Scientist: A tryptophan on one of the target's helices offers both a broad ring and a hydrogen-bond donor. The target is a bacterial LicD-family phosphotransferase, and its partner is a 73-residue minibinder.

Target sequence: MSDIKIIQDKILSILKEFISICEENNLTYYALGGTLLGTVRHQGFIPWDDDIDIGMPREDYEKFKKIALNVLPKNYKFLSEDTLNYKKAFSVIRDDSTKIIMNYSKEELVESLWIDIFPLDGMPSNILKKKIHSLRYLYARMMVQLSQFNSLVNQKKENRPFIEKIIIAFANAVNIEKIISFSWAQKKYLQTIKKYSFDEAYAGNFTGAYKLREIVPSDYFGEPVLLQFEDLKLCCPCKYKEYLTAIYGADFMQLPPEDKRALHHYEIISLGENEGEV

Starting binder: MKILLKLFKSFIKKQKNSDEDDEDMDLILIFLFLLALTSFSGNPKFFIYLLFNEESIFNDDDFFDFSSSKKYY

Backbone model:
């Protein structure tokens, strides 16, 4: 069994616990991103993928945050935007019994395995309101990035767009972190993304990697449909093909070239197995 | 540019002390940021370019993406 498959199986265990909590508490969720693509194209994980991405309508997401603190197994840690020193605007369930060394470029990082849980928020249909909301969102997202400029921005990254180079030069010249605090930027970002209900004409993951492209007609989500994912049934947007087309394009069923299928080199330290050791 | 940054910082402090979602204040802050950036660039046409192209620029997947690797599915 390859190391990626072993990692996927452990992450699947975290997902099964998440699903159990949602079913017991009647909470709505949807597979997103590569998890949704894997479900539709592979009936499971994409073979080279080590992530699970789940979305929850804002109301269900807020309920889950309260429930998770009381019901998760002790080795699972829940981190959210309400967690001290946690800098993301979405949540994770992390299995702290796991330890994996990931070989990035010049350094090894010790990480635990996790799944991502994203809030899903709304966007209005009125053209002017939509434009203003889009502008406020993109600005707020950039302010969060600039508030962490010195720790997050790789200033040596090549092939940056000209506009990004100017902003980076500006940020260095004015010492942007002294002007833009994380606490202000994060507060504005959270206020902005929550402004419109999931029940608006458009909805999606404002905290996702594809930004406004993740915002789709809200009826793409709808009553979830159950699709096979590994050995379980996973809730998916009812118009999952339209959703995947919006994110990845109409050719999403085509595999990328083999040389583009990035596999991380992993060294497994622990998977939390303690049978016979306790 | 110093005056613009002082105004920008002043309005951030005002927002930090308020729990209200103030859309007009956000638009003012966006304008001040774009003006300061334009002043830094030395090209007044830069402001117009940013205004008319903001979504195509700022909504690009790779714009200010701190992850250096892109997953291929």

How do they meet?

Colleague: All structures and outcomes here are computed, and no experiment backs them. That tryptophan, target Trp184, lies against the binder's first helix. The second and third helices cover a hydrophobic face that includes target Tyr139, Met142 and Phe170, while the tail reaches target Trp48. Each step mutates the template, the best binder so far.

Scientist: What does Leu5→Asn/Glu23→Arg/Asp26→Asn/Tyr72→His do?

Colleague: It is predicted to weaken binding greatly, leaving no reliable pose. In the template, binder Leu5 touches target Phe170, Glu23 and Asp26 form salt bridges with target Arg136, and Tyr72 rests on target Pro256 and Lys260. Removing acids and placing arginine beside arginine plausibly costs much, but no mutation can be singled out.

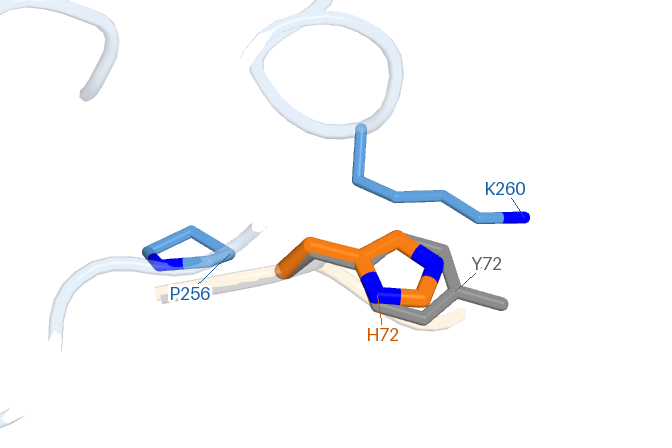
Tyr72→His near target Pro256 and Lys260, with the old side chain gray, the new one orange and target residues blue. Dashes in these pictures mark polar contacts in a single prediction; some don't hold up in repeat predictions, and the text doesn't count them.

Scientist: And Ser68→Lys, in the tail?

Colleague: Predicted binding is about the same. The serine has no stable partner, and the lysine reaches target Tyr104, though binder Leu5 and Leu37 each give up some packing. The template stays.

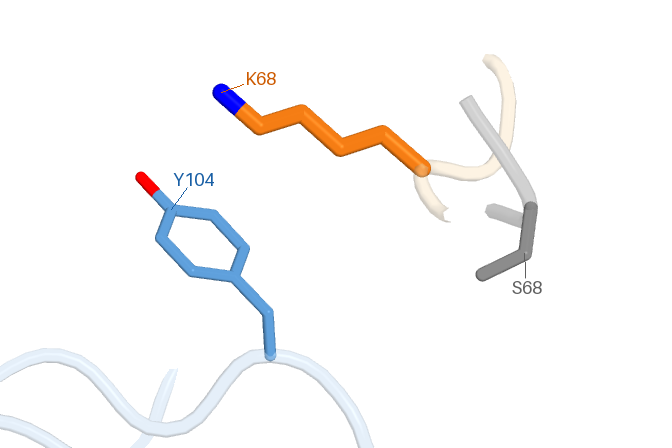
Ser68→Lys beside target Tyr104.

Scientist: What about its neighbour, Ser67→Val?

Colleague: It is expected neither to help nor to hurt. Neither side chain holds a steady contact with the target, so the added hydrophobic surface apparently has nothing to bury against.

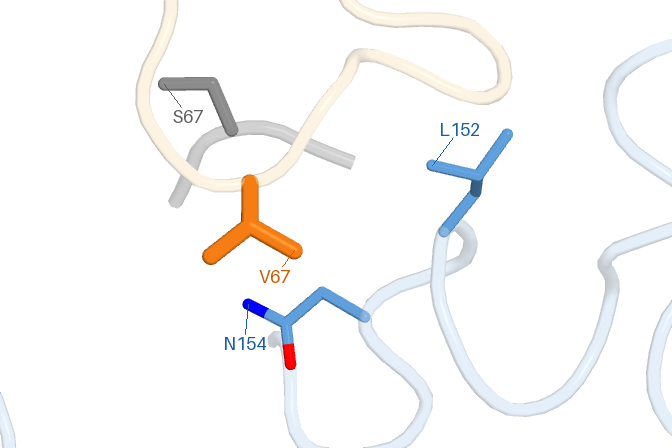
Ser67→Val near target Leu152 and Asn154.

Scientist: How does Asp21→Glu fare, in the loop after the first helix?

Colleague: It performs on a par with the template in silico. The longer acid keeps the salt bridges to target Arg136 and Lys195 but drops the one to Lys188. This basic patch seems to accept either length.

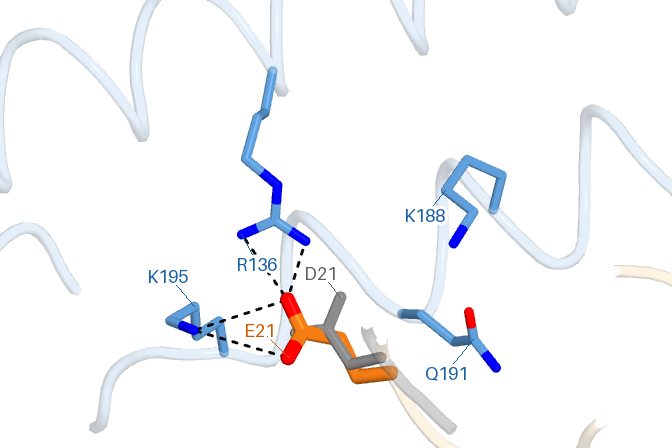
Asp21→Glu among target Arg136, Lys188, Gln191 and Lys195.

Scientist: And Lys16→Gln, in the first helix?

Colleague: Expected affinity is essentially unchanged. Like lysine, glutamine lies against target Trp184, and it adds hydrogen bonds to target Ser181 and, through its backbone, Lys187. Exposed bonds may gain little over those made with water.

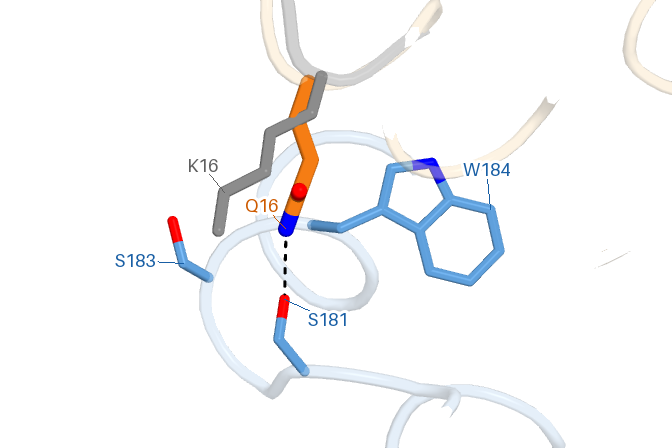
Lys16→Gln beside target Ser181, Ser183 and Trp184.

Scientist: What comes of Glu54→Met, in the third helix?

Colleague: It is a better predicted binder and becomes the template. Glutamate only grazes target Leu135, whereas methionine settles against both Leu135 and Tyr139. A flexible nonpolar chain probably suits this surface better than a charge, even though binder Ile30 loses target Leu135 and Phe33 loses target Phe170.

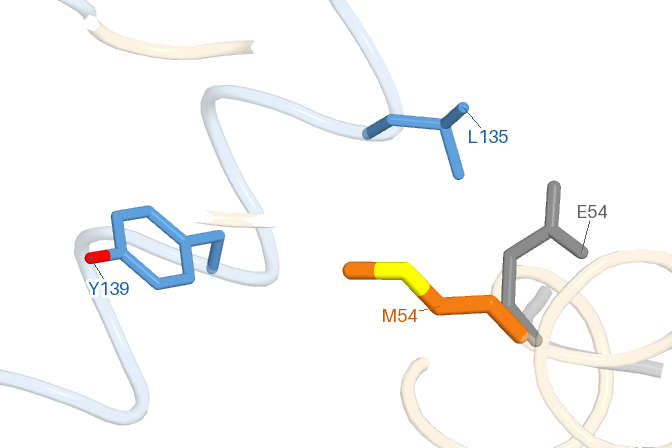
Glu54→Met beside target Leu135 and Tyr139.

Scientist: Further along that helix, what about Phe58→Asp?

Colleague: That is expected to hurt, so it is dropped. The phenylalanine covers target Leu138 and Met142, and its backbone bonds to target Lys211. Aspartate merely brushes Lys211. The likely cost is trading a ring for a small, charged group beside a hydrophobic patch.

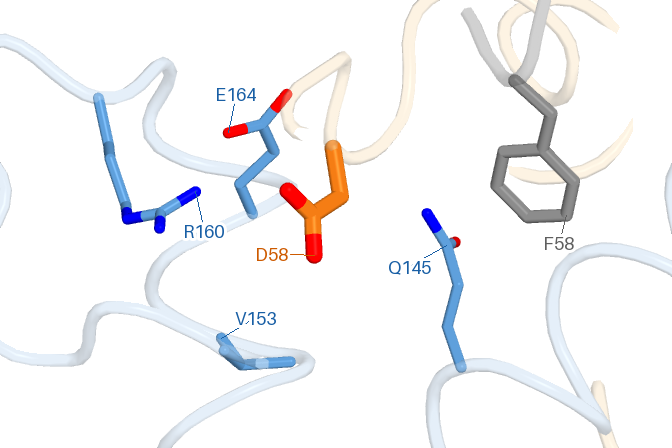
Phe58→Asp, with the old binder overlaid on the new pose and target Gln145, Val153, Arg160 and Glu164 drawn.

Scientist: How about Leu5→Lys/Phe8→Leu/Phe52→Leu/Tyr72→Lys?

Colleague: The combination underperforms in silico and is not kept. Lys5 retains target Val174 and Ile179 but loses Phe170. Leu8 gives up the ring's contacts with target Tyr139, Ile179 and Ile180, and Lys72 loses target Lys260 and the backbone bond to target Trp48. Position 52 has no steady contact either way. Lost packing is a plausible cause, though the blame cannot be divided.

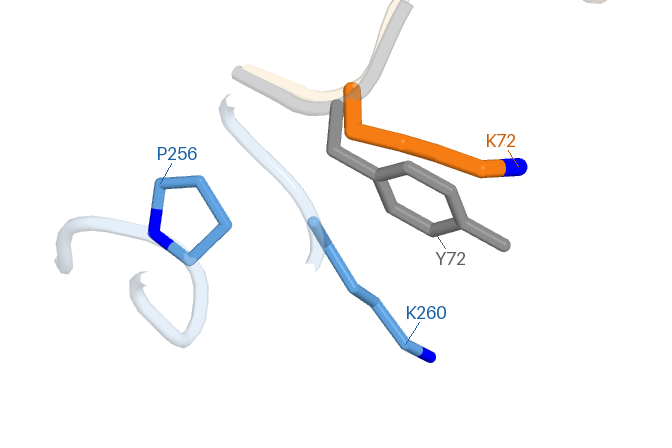
Tyr72→Lys near target Pro256 and Lys260.

Scientist: What happens with Phe66→Asn, in the tail?

Colleague: Predicted binding holds level, and the template stays. The ring sits on target Gln145, Phe149, Leu152 and Val153. Asparagine keeps Val153 and hydrogen-bonds to target Arg160 and the backbone of Leu152 and Asn154, while binder Asp65 gains target Lys157. Polar contacts seem to compensate for the lost packing.

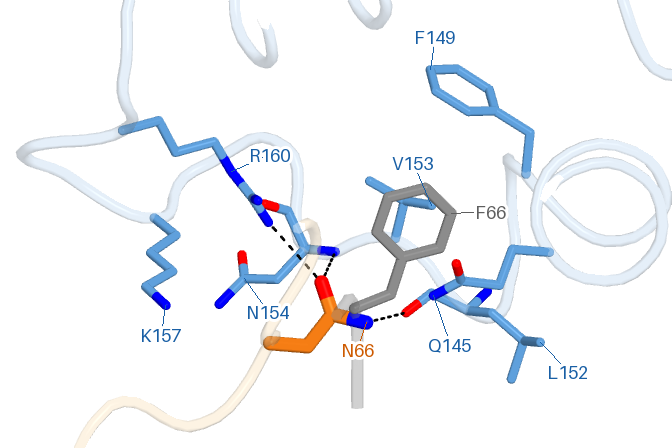
Phe66→Asn among target Gln145, Phe149, Leu152, Val153, Asn154 and Arg160.

Scientist: And Asn59→Leu, at the end of the third helix?

Colleague: It makes no clear difference in silico. Asparagine touches target Leu138 and bonds to the backbone of target Leu212. Leucine cannot make that side-chain bond and leans on target Lys211 instead. The pose shifts, with gains and losses elsewhere that may cancel.

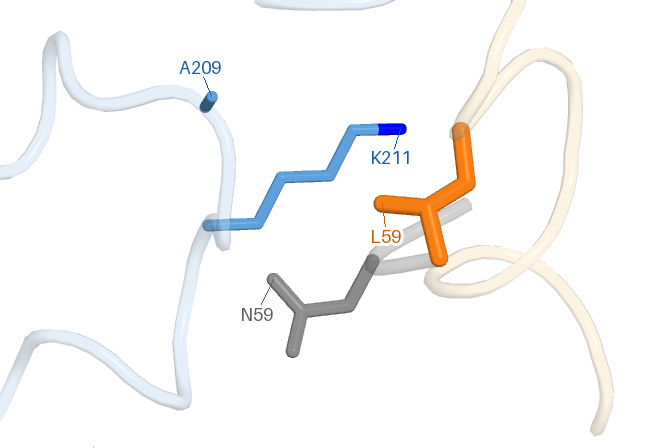
Asn59→Leu near target Ala209 and Lys211, with the old binder overlaid on the new pose.

Scientist: What of Phe40→Tyr/Glu55→Asp/Phe63→Ile/Phe64→Pro?

Colleague: It is a comparable predicted binder, so the template stands. Tyr40 keeps the same partners, including target Phe170, and Asp55 trades a salt bridge with target Lys131 for a backbone bond to target Lys211. The rings at 63 and 64 cover target Met142 and Ile167, whereas Ile63 moves to target Gln145 and Val153, and Pro64 hardly makes contact. The contacts don't explain why so much lost packing is tolerated.

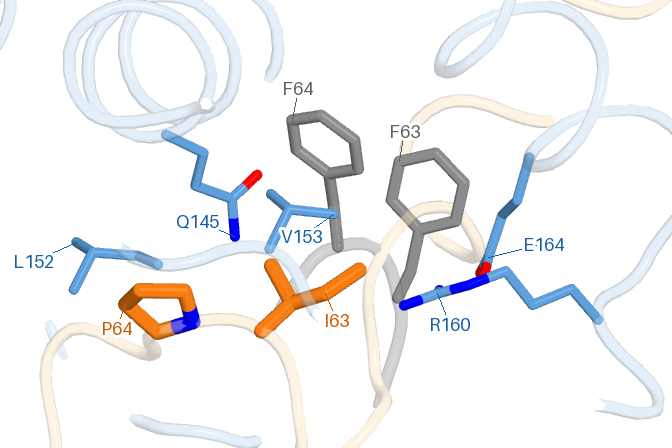
Phe63→Ile/Phe64→Pro near target Gln145, Leu152 and Val153, with the old binder overlaid on the new pose.

Scientist: Back at position 66, what does Phe66→Leu do?

Colleague: It is expected to leave affinity much as it is. Leucine keeps target Gln145 and Leu152, adding a backbone bond to the former, but loses Phe149 and Val153. With asparagine also tolerated, this position appears not to need a ring.

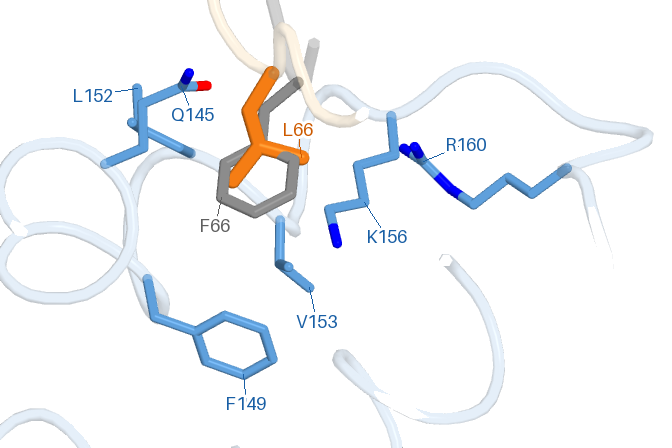
Phe66→Leu among target Gln145, Phe149, Leu152 and Val153.

Scientist: How does Phe8→Tyr/Gln15→Ser/Phe66→Asn/Ser68→Lys turn out?

Colleague: It is predicted to strengthen binding, and the whole set enters the template. Tyr8 hydrogen-bonds to target Tyr139, which phenylalanine only touches. Ser15 keeps glutamine's bond to target Trp184 and adds one to Lys188. Asn66 again bonds to target Asn154 and Arg160, and Lys68 now pairs with target Glu107. Those two tail mutations are each neutral alone, which hints at the first helix or a joint effect.

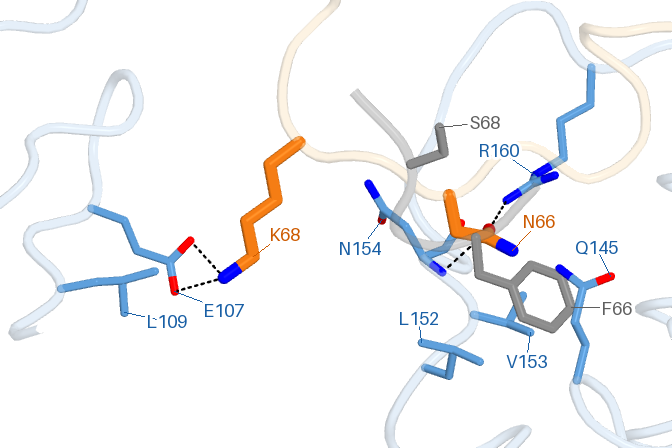
Phe66→Asn/Ser68→Lys near target Glu107, Val153, Asn154 and Arg160.

Scientist: What if Tyr8→Phe is then made by itself?

Colleague: That is expected to reduce affinity, so tyrosine stays. Phenylalanine keeps target Ile179 and regains Ile180, but cannot hydrogen-bond to target Tyr139, and binder Ser15 loses its bond to target Lys188. Since only a hydroxyl is removed, that group appears to matter in this template, probably by holding the first helix in position.

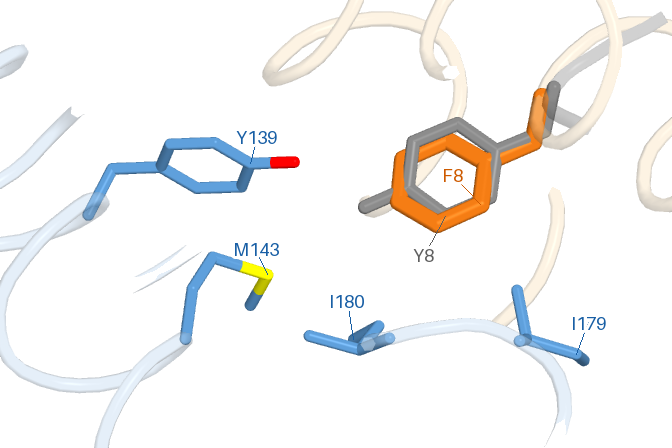
Tyr8→Phe among target Tyr139, Met143, Ile179 and Ile180.

Scientist: And Glu23→Val/Leu29→His/Asp61→Glu/Ser69→Asp?

Colleague: This is a poorer predicted binder and is set aside. Val23 still touches target Arg136 but forfeits the salt bridges to it and Lys195. His29 stays against target Tyr139 and Trp184, adding a bond to the tyrosine. Glu61 preserves the pairing with target Arg213, and Asp69, replacing a loosely placed serine, bonds to target Ser105. The missing acid at 23 is a reasonable suspect, although it is never changed alone.

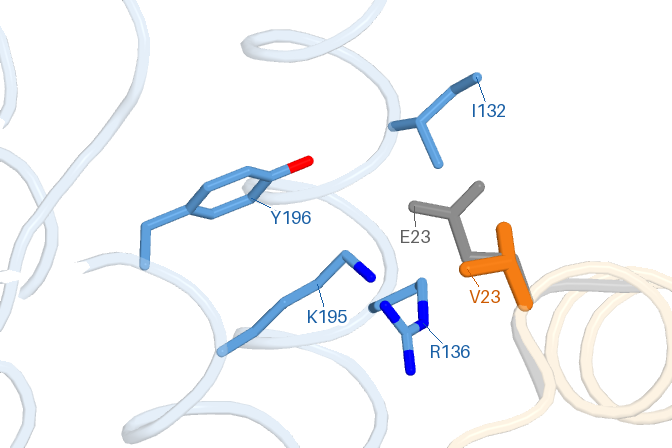
Glu23→Val near target Ile132, Arg136, Lys195 and Tyr196.

Scientist: What is the outcome of Ser15→Asp/Asp21→Gln/Ile30→Val/Phe63→Tyr?

Colleague: It is predicted to weaken binding, so the template stays. Asp15 turns the bond with target Lys188 into a salt bridge, and Val30 keeps target Leu135 and Tyr139. Gln21, however, replaces salt bridges to target Arg136 and Lys195 with hydrogen bonds to Arg136 and Gln191. The pose shifts, and Tyr63 leaves the patch around target Met142 for Lys88, Val144 and Leu152. The lost charge could contribute, but the effects are inseparable.

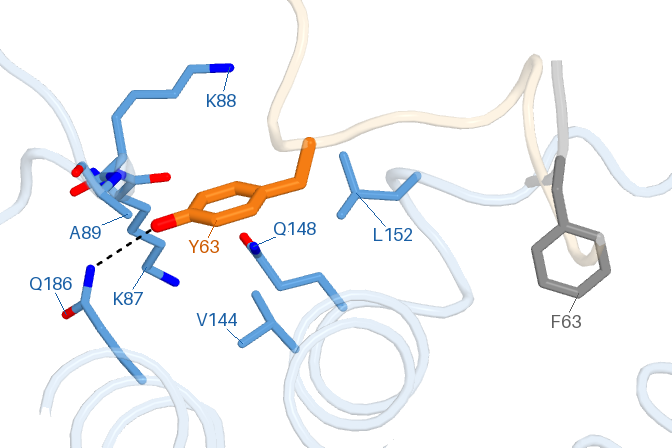
Phe63→Tyr near target Lys88, Val144 and Leu152, with the old binder overlaid on the new pose.

Scientist: What about Lys16→Tyr?

Colleague: It matches the template in silico and is not adopted. Tyrosine keeps lysine's contact with target Trp184 and adds Ser183 and Lys187, while binder Asp19 loses its backbone bond to target Gln191. As with glutamine, extra contacts here bring no evident gain.

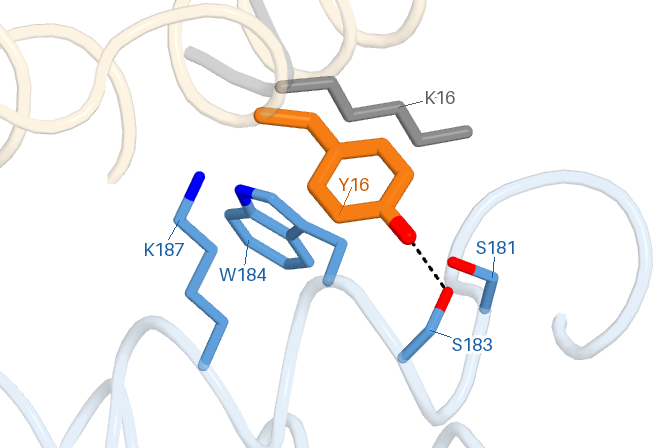
Lys16→Tyr beside target Ser181, Ser183, Trp184 and Lys187.

Scientist: Which design comes out best overall?

Colleague: The one carrying Phe8→Tyr/Gln15→Ser/Glu54→Met/Phe66→Asn/Ser68→Lys. It far outperforms the starting binder in silico, and its interface is modelled with confidence.

Final binder: MKILLKLYKSFIKKSKNSDEDDEDMDLILIFLFLLALTSFSGNPKFFIYLLFNMESIFNDDDFFDNSKSKKYY

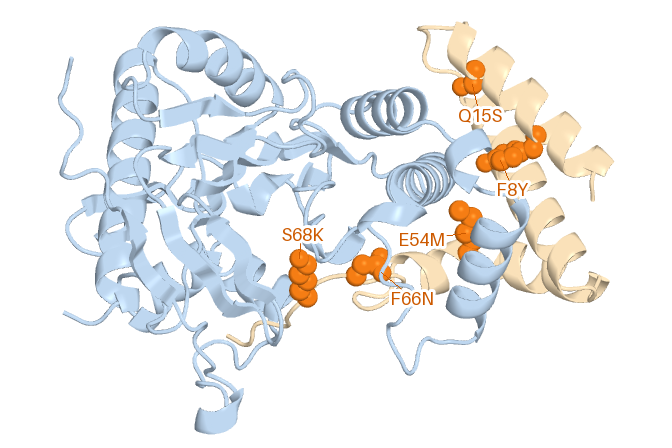
The final complex, with the target pale blue, the binder pale orange and side chains that differ from the start as orange spheres.

Scientist: So what does this target want from a binder?

Colleague: The predictions favor nonpolar cover for its helical face, with well-placed polar groups around it. Single mutations give the clearest support: methionine at binder position 54 against target Leu135 and Tyr139, phenylalanine at 58 over target Leu138 and Met142, and tyrosine at 8 to hydrogen-bond with target Tyr139. Binder Leu5, Phe33, Leu37 and Phe40 extend that cover in the model.

Less directly, they favor acids at binder positions 21, 23 and 26, facing target Arg136, Lys188 and Lys195. They also favor keeping Ser15 by target Trp184 and Tyr72 by target Trp48 and Lys260, though neither is tested alone. Binder positions 16, 59, 66, 67 and 68 tolerate the substitutions tried, so new contacts there are no guarantee of a gain. The things to avoid are acids at 54 or 58, removing the hydroxyl at 8, and probably stripping negative charge from opposite the target's basic patch.